The binder covers a surface of a gamma carbonic anhydrase family protein from Actinomycetes where nonpolar side chains on strands and loops lie beside a stretch of helix, with charged and polar groups around them.

Target sequence: MPIYELDGRIPTIDASAFIHPEAVLIGDVRIGKRTSVWPTAVLRGDSSYISIGDETSIQDGTIIHCQTNNPTIIGSRCVIGHNTHLEGCVVEDKCLIGSGSTVLEEALIKSGALVAAQSLVPPGKLVPERALAMGVPVKIRENSVAENIFEDGVEHYLHLCDLYKRTLKRID

Starting binder: SRILRGFLEIFSAFVDEDKEALKEAKAKYRPDFAKKGVDLSIIAGDGSNELLNKLIKIYIKLNQ

Predicted starting complex, target first:
């Protein structure tokens, strides 16, 4: 399992979290309760830190980095879709970051927002609470997303977290 | 995939508040959604948050 200390910085992983054996964690990476990190994801906490709350999924192929003055902070009960790039941003609780999207430094994704797949949230961009953000760069439709609408996606990955921790077996 | 492309075109119509683009996107992708058991014709084309949130729920379910 490629989990690395770097310059005395060690990932802090809650015992209930699931880190897939093919994920890569480096340095100051903080993983909350029942959060899951999926195959080929890379979380590199070498410049400052990466903090991920509880019950969040960091899905396959996602790349998370941080910057010296801009840690990457992701809240609880988020769905971080496949092949995303998050760097130096803040994602509040209960957001969905759609597959293939990029969220850059000093961006702030407020609670309950949806960043649609294949979108670019540029440096410093504010995505308001429960907004729909879409495009390259994103355009915003405010006050669009119902409260708690991502709960089914969150619960699906909590189920998968439990299933993988119990039953995943490498056979070669 | 055509389903993901369908969602992206539909969501773009919502962001642009473009009812004609929404109508066109629904018609264009209706067969692809039908293969997944989703009938876009019964999802109203009024551009409301209610419609959008029905589509978001389907998006989450299909992309798990």
């Amino acid at each position: 399992m490629p989990i690395y200390e770097l310059d005395g910085r060690i990932p802090t992983i809650d015992a209930s979290a699931f880190i897939h054996p093919e994920a890569v964690l480096i340095g100051d990476v903080r993983i909350g309760k029942r959060t899951s990190v999926w195959p080929t994801a890379v979380l590199r906490g070498d410049s400052s830190y990466i903090s991920i709350g509880d019950e969040t999924s960091i899905q396959d192929g996602t790349i998370i980095h941080c910057q010296t003055n801009n840690p990457t902070i992701i809240g609880s009960r988020c769905v971080i879709g496949h092949n995303t790039h998050l760097e130096g941003c803040v994602v509040e609780d209960k957001c969905l970051i759609g597959s293939g999207s990029t969220v850059l430094e000093e961006a702030l994704i407020k609670s309950g927002a949806l960043v649609a797949a294949q979108s670019l949230v540029p440096p410093g961009k504010l995505v308001p609470e429960r907004a729909l953000a879409m495009g390259v760069p994103v355009k915003i439709r405010e006050n669009s997303v119902a409260e708690n609408i991502f709960e089914d996606g969150v619960e699906h990955y909590l189920h998968l977290c439990d299933l993988y921790k119990r039953t995943l077996k490498r056979i070669d | 995939s055509r389903i993901l492309r369908g969602f992206l075109e539909i969501f773009s119509a919502f962001v642009d508040e473009d009812k004609e683009a929404l109508k066109e996107a629904k018609a264009k992708y209706r067969p692809d959604f039908a293969k997944k058991g989703v009938d876009l014709s019964i999802i109203a084309g009024d551009g409301s948050n209610e419609l959008l949130n029905k589509l978001i729920k389907i998006y989450i379910k299909l992309n798990q």

Every structure and outcome here comes from computer prediction, with no laboratory measurement.

The binder begins with its first and third helices against the target. In helix 1, L8, S12 and V15 rest on a patch that includes target L132 and M134, and D16 pairs with target K139. In helix 3, N49 and N53 hydrogen-bond to the target's 143–146 loop, while I56 and I60 reach target I149 and F150, respectively. Substitutions always refer to the binder, and each mutant is built from and compared with the working design, the best so far.

## Mutant 1: L8I, N49H, L52N

This combination is predicted to impair binding severely. Binder I8 keeps target M134 but loses A117 and Q118. H49 only grazes the loop, lacking asparagine's hydrogen bonds to target R141 and N143, and polar N52 leaves target L132 and S144. Lost nonpolar packing may matter, but the three effects cannot be separated.

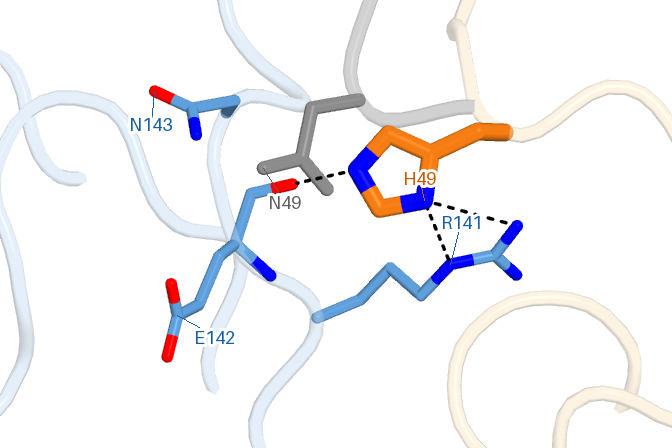
N49H near target R141, E142 and N143, with the old binder laid onto the new pose, the old side chain gray, the new one orange and target residues blue. Throughout, dashed lines are the polar contacts of just the one model drawn; the text goes by what most predictions agree on, which may be fewer bonds.

## Mutant 2: V15W

With V15W, predicted affinity is much lower. Tryptophan keeps valine's partners, target L132 and K139, and adds M134, I140 and R141. However, binder D16 loses its salt bridge, L8 leaves target M134, and F14 loses its backbone hydrogen bond to target R141. The large ring probably displaces its neighbours.

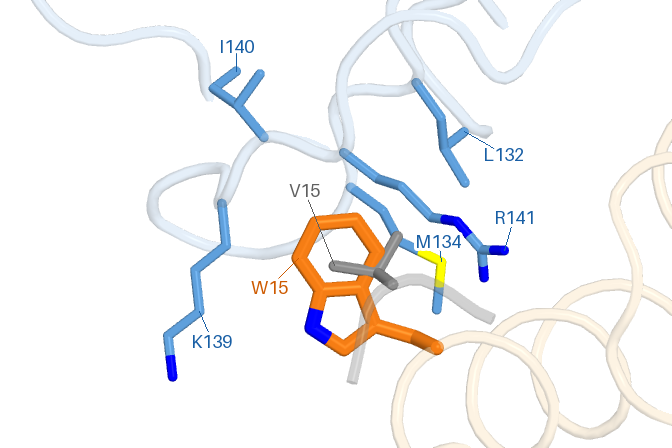
V15W among target L132, M134, K139, I140 and R141.

## Mutant 3: V15Q, K57Y, I60L

This mutant scores far below the working design. The original residues touch target L132 and K139 (V15), I149 (K57) and F150 (I60). Glutamine brings a polar group to a partly greasy site, but the binder cannot be placed reliably, so the cause remains open.

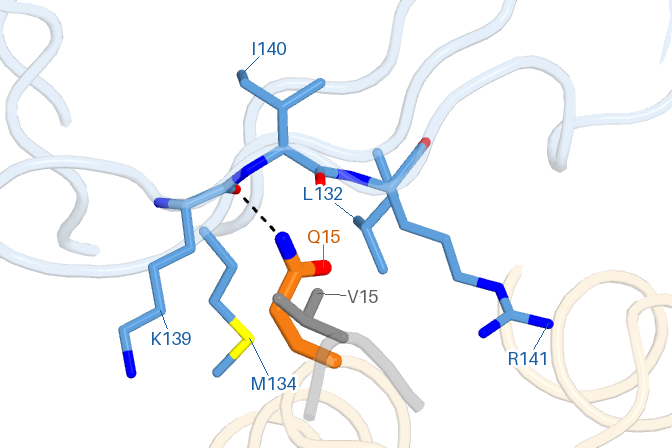
V15Q with target L132, M134, K139, I140 and R141.

## Mutant 4: F11L, N49D, K57Y

Predicted affinity falls sharply with these substitutions. Binder L11 settles on target M134, which phenylalanine only brushed. D49 replaces asparagine's hydrogen bonds with a salt bridge to target R141, Y57 trades target I149 for a hydrogen bond to D152, and binder K61 also pairs with D152. New polar pairs must pay for shedding water, which may be why they do not rescue the mutant.

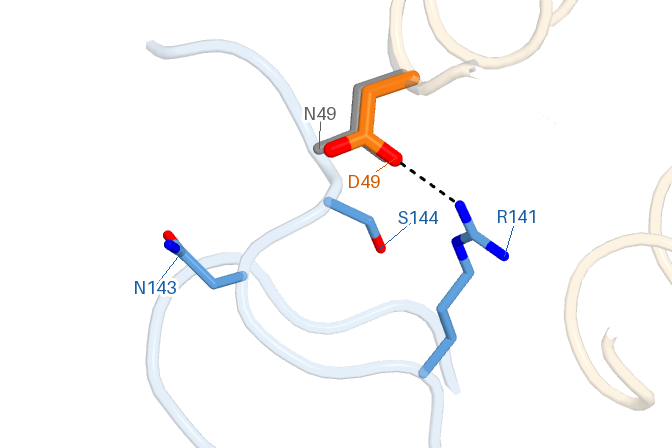
N49D beside target R141, N143 and S144.

## Mutant 5: F11V

F11V alone is predicted to impair binding greatly. Phenylalanine only skims target A116, L132 and M134, whereas valine rests steadily on the latter two, so the contacts do not explain the loss. Perhaps the ring fills space or supports helix 1 in a way smaller side chains cannot.

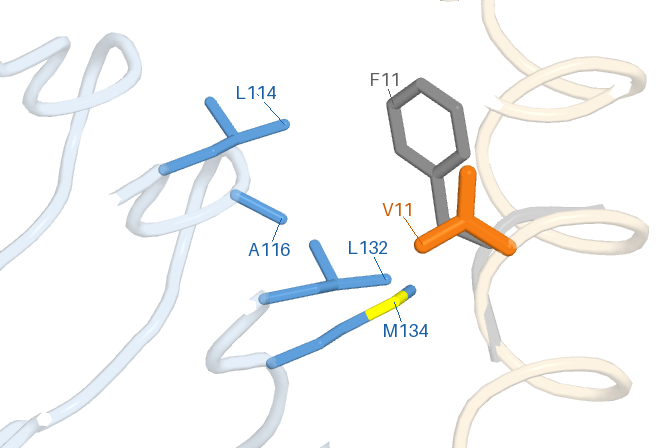
F11V facing target L114, A116, L132 and M134.

## Mutant 6: I10M

I10M is predicted to improve binding. Neither residue at this helix 1 position has a lasting contact with the target. The effect is presumably indirect, perhaps because unbranched methionine suits a helix better than isoleucine. The working design now carries M10.

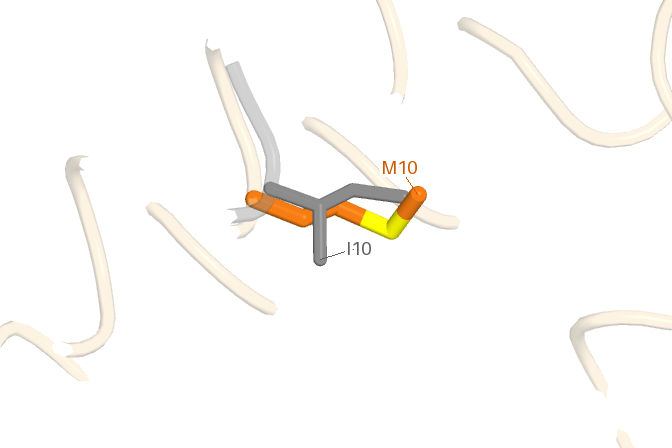
I10M, with no target residue close enough to draw.

## Mutant 7: I56Y

Predicted affinity is far lower for I56Y, and no dependable pose emerges. Binder I56 nestles among target L114, V145 and I149. A long aromatic side chain with a hydroxyl is probably too bulky for this nonpolar site.

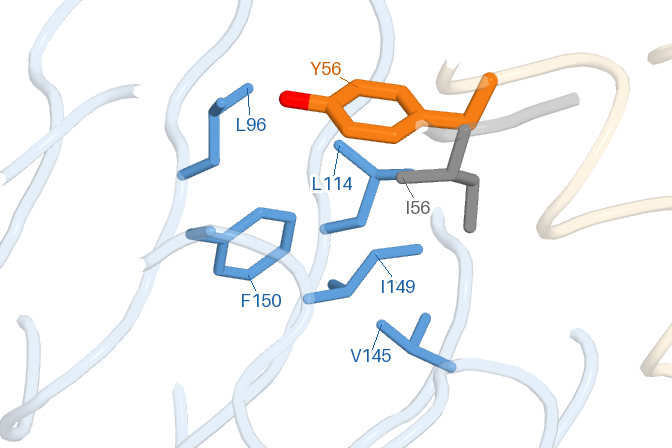
I56Y among target L96, L114, V145, I149 and F150.

## Mutant 8: K26L

K26L scores above the working design. This helix 2 position makes no steady contact with the target before or after, so any benefit may come through the binder's own fold. L26 is carried forward.

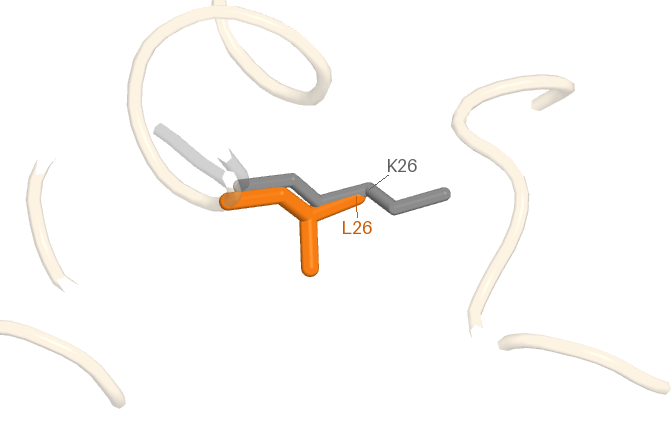
K26L, with no target residue within drawing range.

## Mutant 9: R5E, G47L, L51S

Together these are predicted to improve binding. Binder positions 5 and 51 stay clear of the target, and L47 keeps glycine's backbone hydrogen bond to target R141. Elsewhere, binder L4 gains target Q118 and F11 settles onto target L114 and A116, although F14 loses its backbone hydrogen bond. Helix 1 may be seating better, but no single substitution can take the credit. All three join the working design.

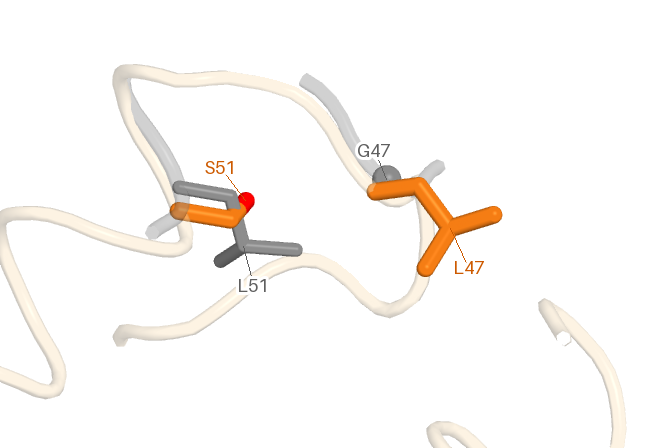
G47L and L51S, with no target residue near enough to show.

## Mutant 10: V15E

V15E scores far below the working design. Valine now touches target L132, M134 and K139. Glutamate loses L132 and forms no salt bridge with K139, while binder F11 slips off target A116. Taken with the tryptophan and glutamine mutants, this suggests a site suited to a small nonpolar residue.

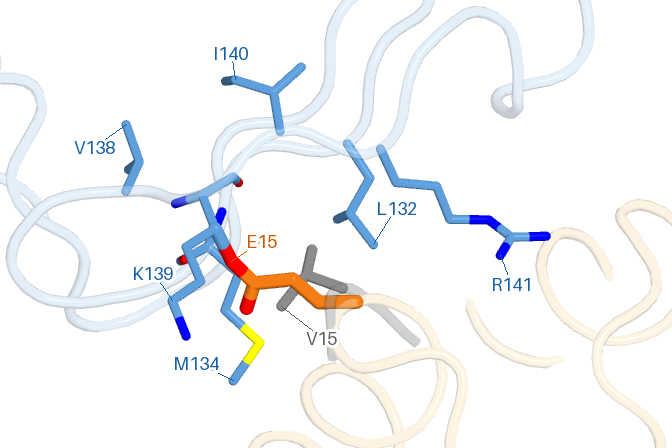
V15E near target L132, M134, K139 and R141.

## Mutant 11: F14Y, D16E, N49F

Predicted affinity is essentially unchanged. Binder Y14 still lies on target R141, and E16 preserves the salt bridge to target K139. F49 exchanges asparagine's hydrogen bonds for packing along target S144, V145 and A146. Those bonds therefore seem replaceable, at least in this combination. The working design stays as it is.

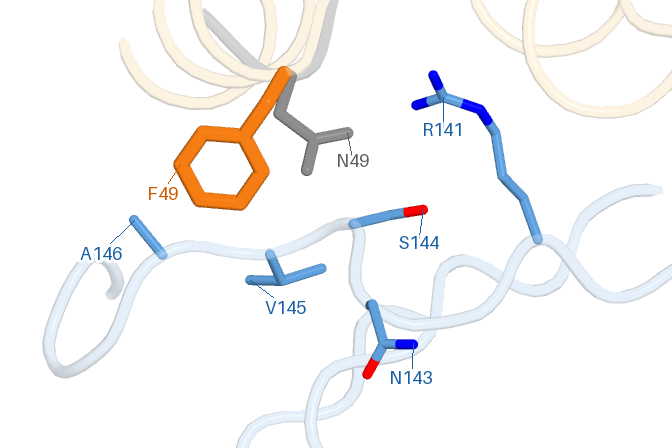
N49F alongside target R141, N143, S144, V145 and A146.

## Mutant 12: L47Y, I56V, I60F

These substitutions are predicted to impair binding heavily. Binder Y47 retains the backbone bond to target R141. The shorter V56 holds target I149 and F150 but loses L114 and V145, while F60 spreads from target F150 to V79, L96 and G153. Binder F11 also leaves target L132. Extra contact at position 60 may not offset an underfilled site at 56.

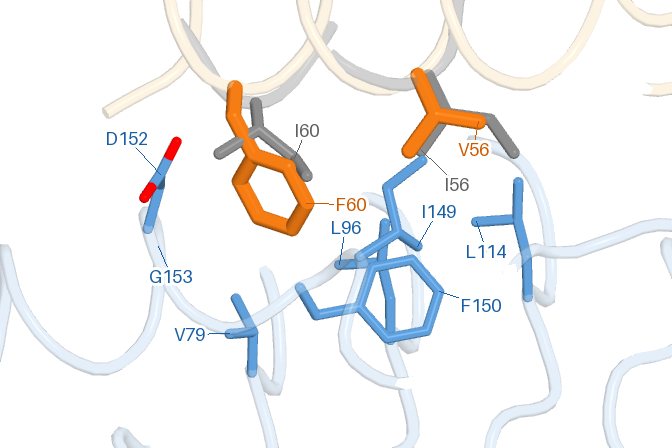
I60F and I56V with target V79, L96, L114, I149, F150 and G153.

## Mutant 13: F14K, I56F, K57M

Here predicted affinity is much lower, and the binder's placement is uncertain. Lysine puts a positive charge where binder F14 lay against target R141, phenylalanine may crowd the site that I56 filled, and methionine removes the charge beside target I149. Any of these could contribute.

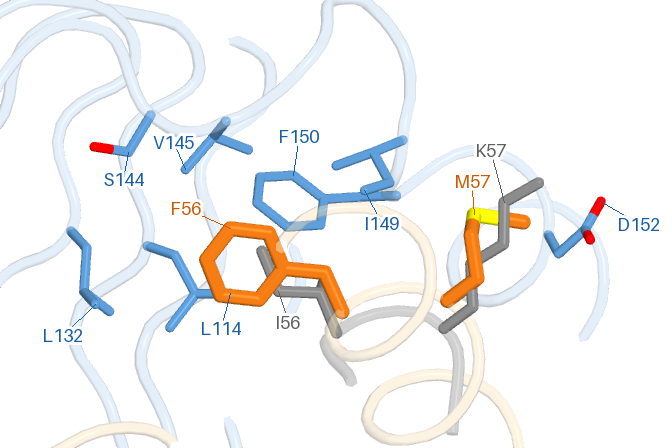
I56F and K57M near target L114, V145, I149, F150 and D152.

## Mutant 14: L52K, N53D, Y59R

The mutant scores far below the working design and yields no trustworthy pose. Binder L52 had covered target L132 and S144, N53 had bonded to the backbone of target S144 and A146, and Y59 had bonded to the backbone of target S99 while touching A117. All three become charged, which is plausibly costly where water is excluded. Aspartate also lacks asparagine's hydrogen-bond donor.

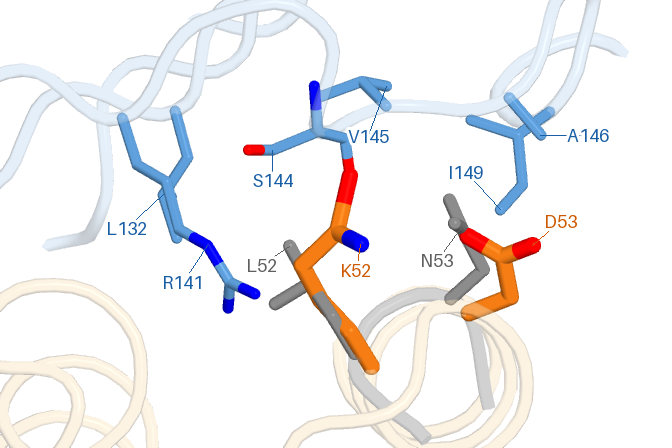
N53D and L52K beside target L132, S144, V145, A146 and I149.

## Mutant 15: L8M, F11L, Q64N

This set is predicted to impair binding. Binder M8 keeps target Q118 and M134, but L11 holds only M134, giving up L114, A116 and L132. The shorter N64 still touches target H156 but loses its hydrogen bond. The result fits a preference for phenylalanine at position 11, though it does not isolate it.

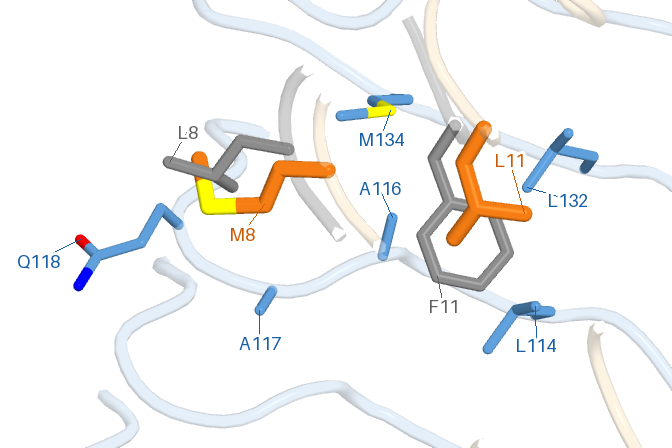
F11L and L8M against target L114, A116, Q118, L132 and M134.

## Mutant 16: N53I

N53I lowers predicted affinity. Isoleucine still touches target A146 and I149, but loses V145 and cannot hydrogen-bond to the backbone of S144 and A146. Binder N49 also leaves target S144. This loop appears to favor an amide partner at position 53.

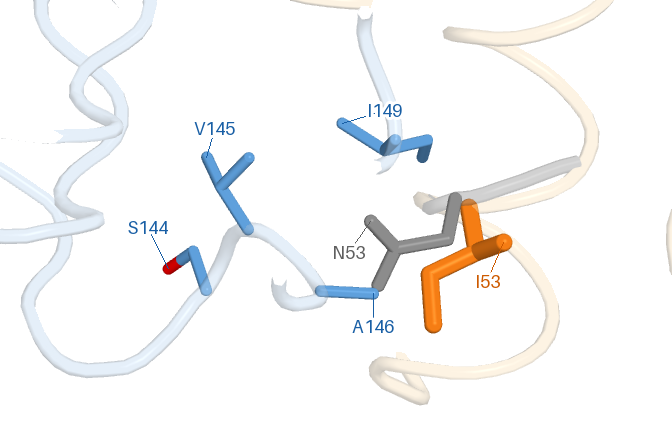
N53I beside target S144, V145, A146 and I149.

## What the target wants

The best design overall is mutant 9, which carries R5E, I10M, K26L, G47L and L51S. It scores far above the starting binder, and its interface is modelled with confidence.

Final binder: SRILEGFLEMFSAFVDEDKEALKEALAKYRPDFAKKGVDLSIIAGDLSNESLNKLIKIYIKLNQ

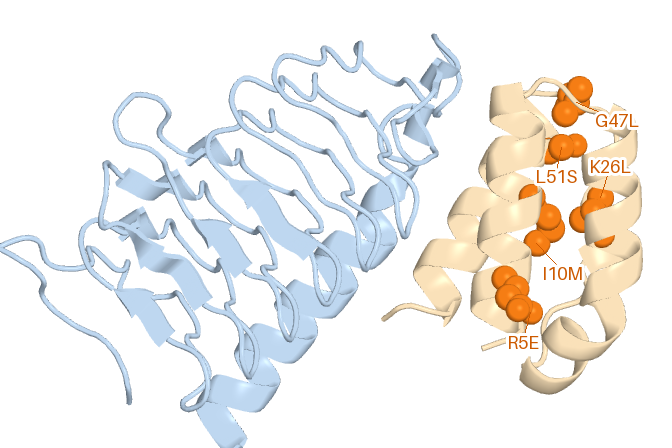
The final complex, with the target pale blue, the binder pale orange and side chains that differ from the start as orange spheres.

The predictions favor closely fitted nonpolar side chains at the centre. Binder position 11 prefers phenylalanine over target L114, A116, L132 and M134, position 15 a compact valine beside it, and position 56 isoleucine among target L114, V145, I149 and F150. Binder L8, L52 and I60 extend this packing, though they were changed only in combinations.

Around that centre, the predictions favor asparagine at binder position 53 for the target's loop backbone. The best design also sets binder D16 against target K139, F14 and E17 against R141, Y59 against S99 and Q64 against H156. Tyrosine at 14, glutamate at 16 and phenylalanine at 49 appear tolerated together.

The changes to avoid, by these predictions, are shrinking binder position 11, adding bulk or charge at 15, resizing 56 and removing the amide at 53. The predicted gains all come from positions whose side chains make no steady contact with the target, which suggests keeping the central contacts and refining the scaffold that holds them.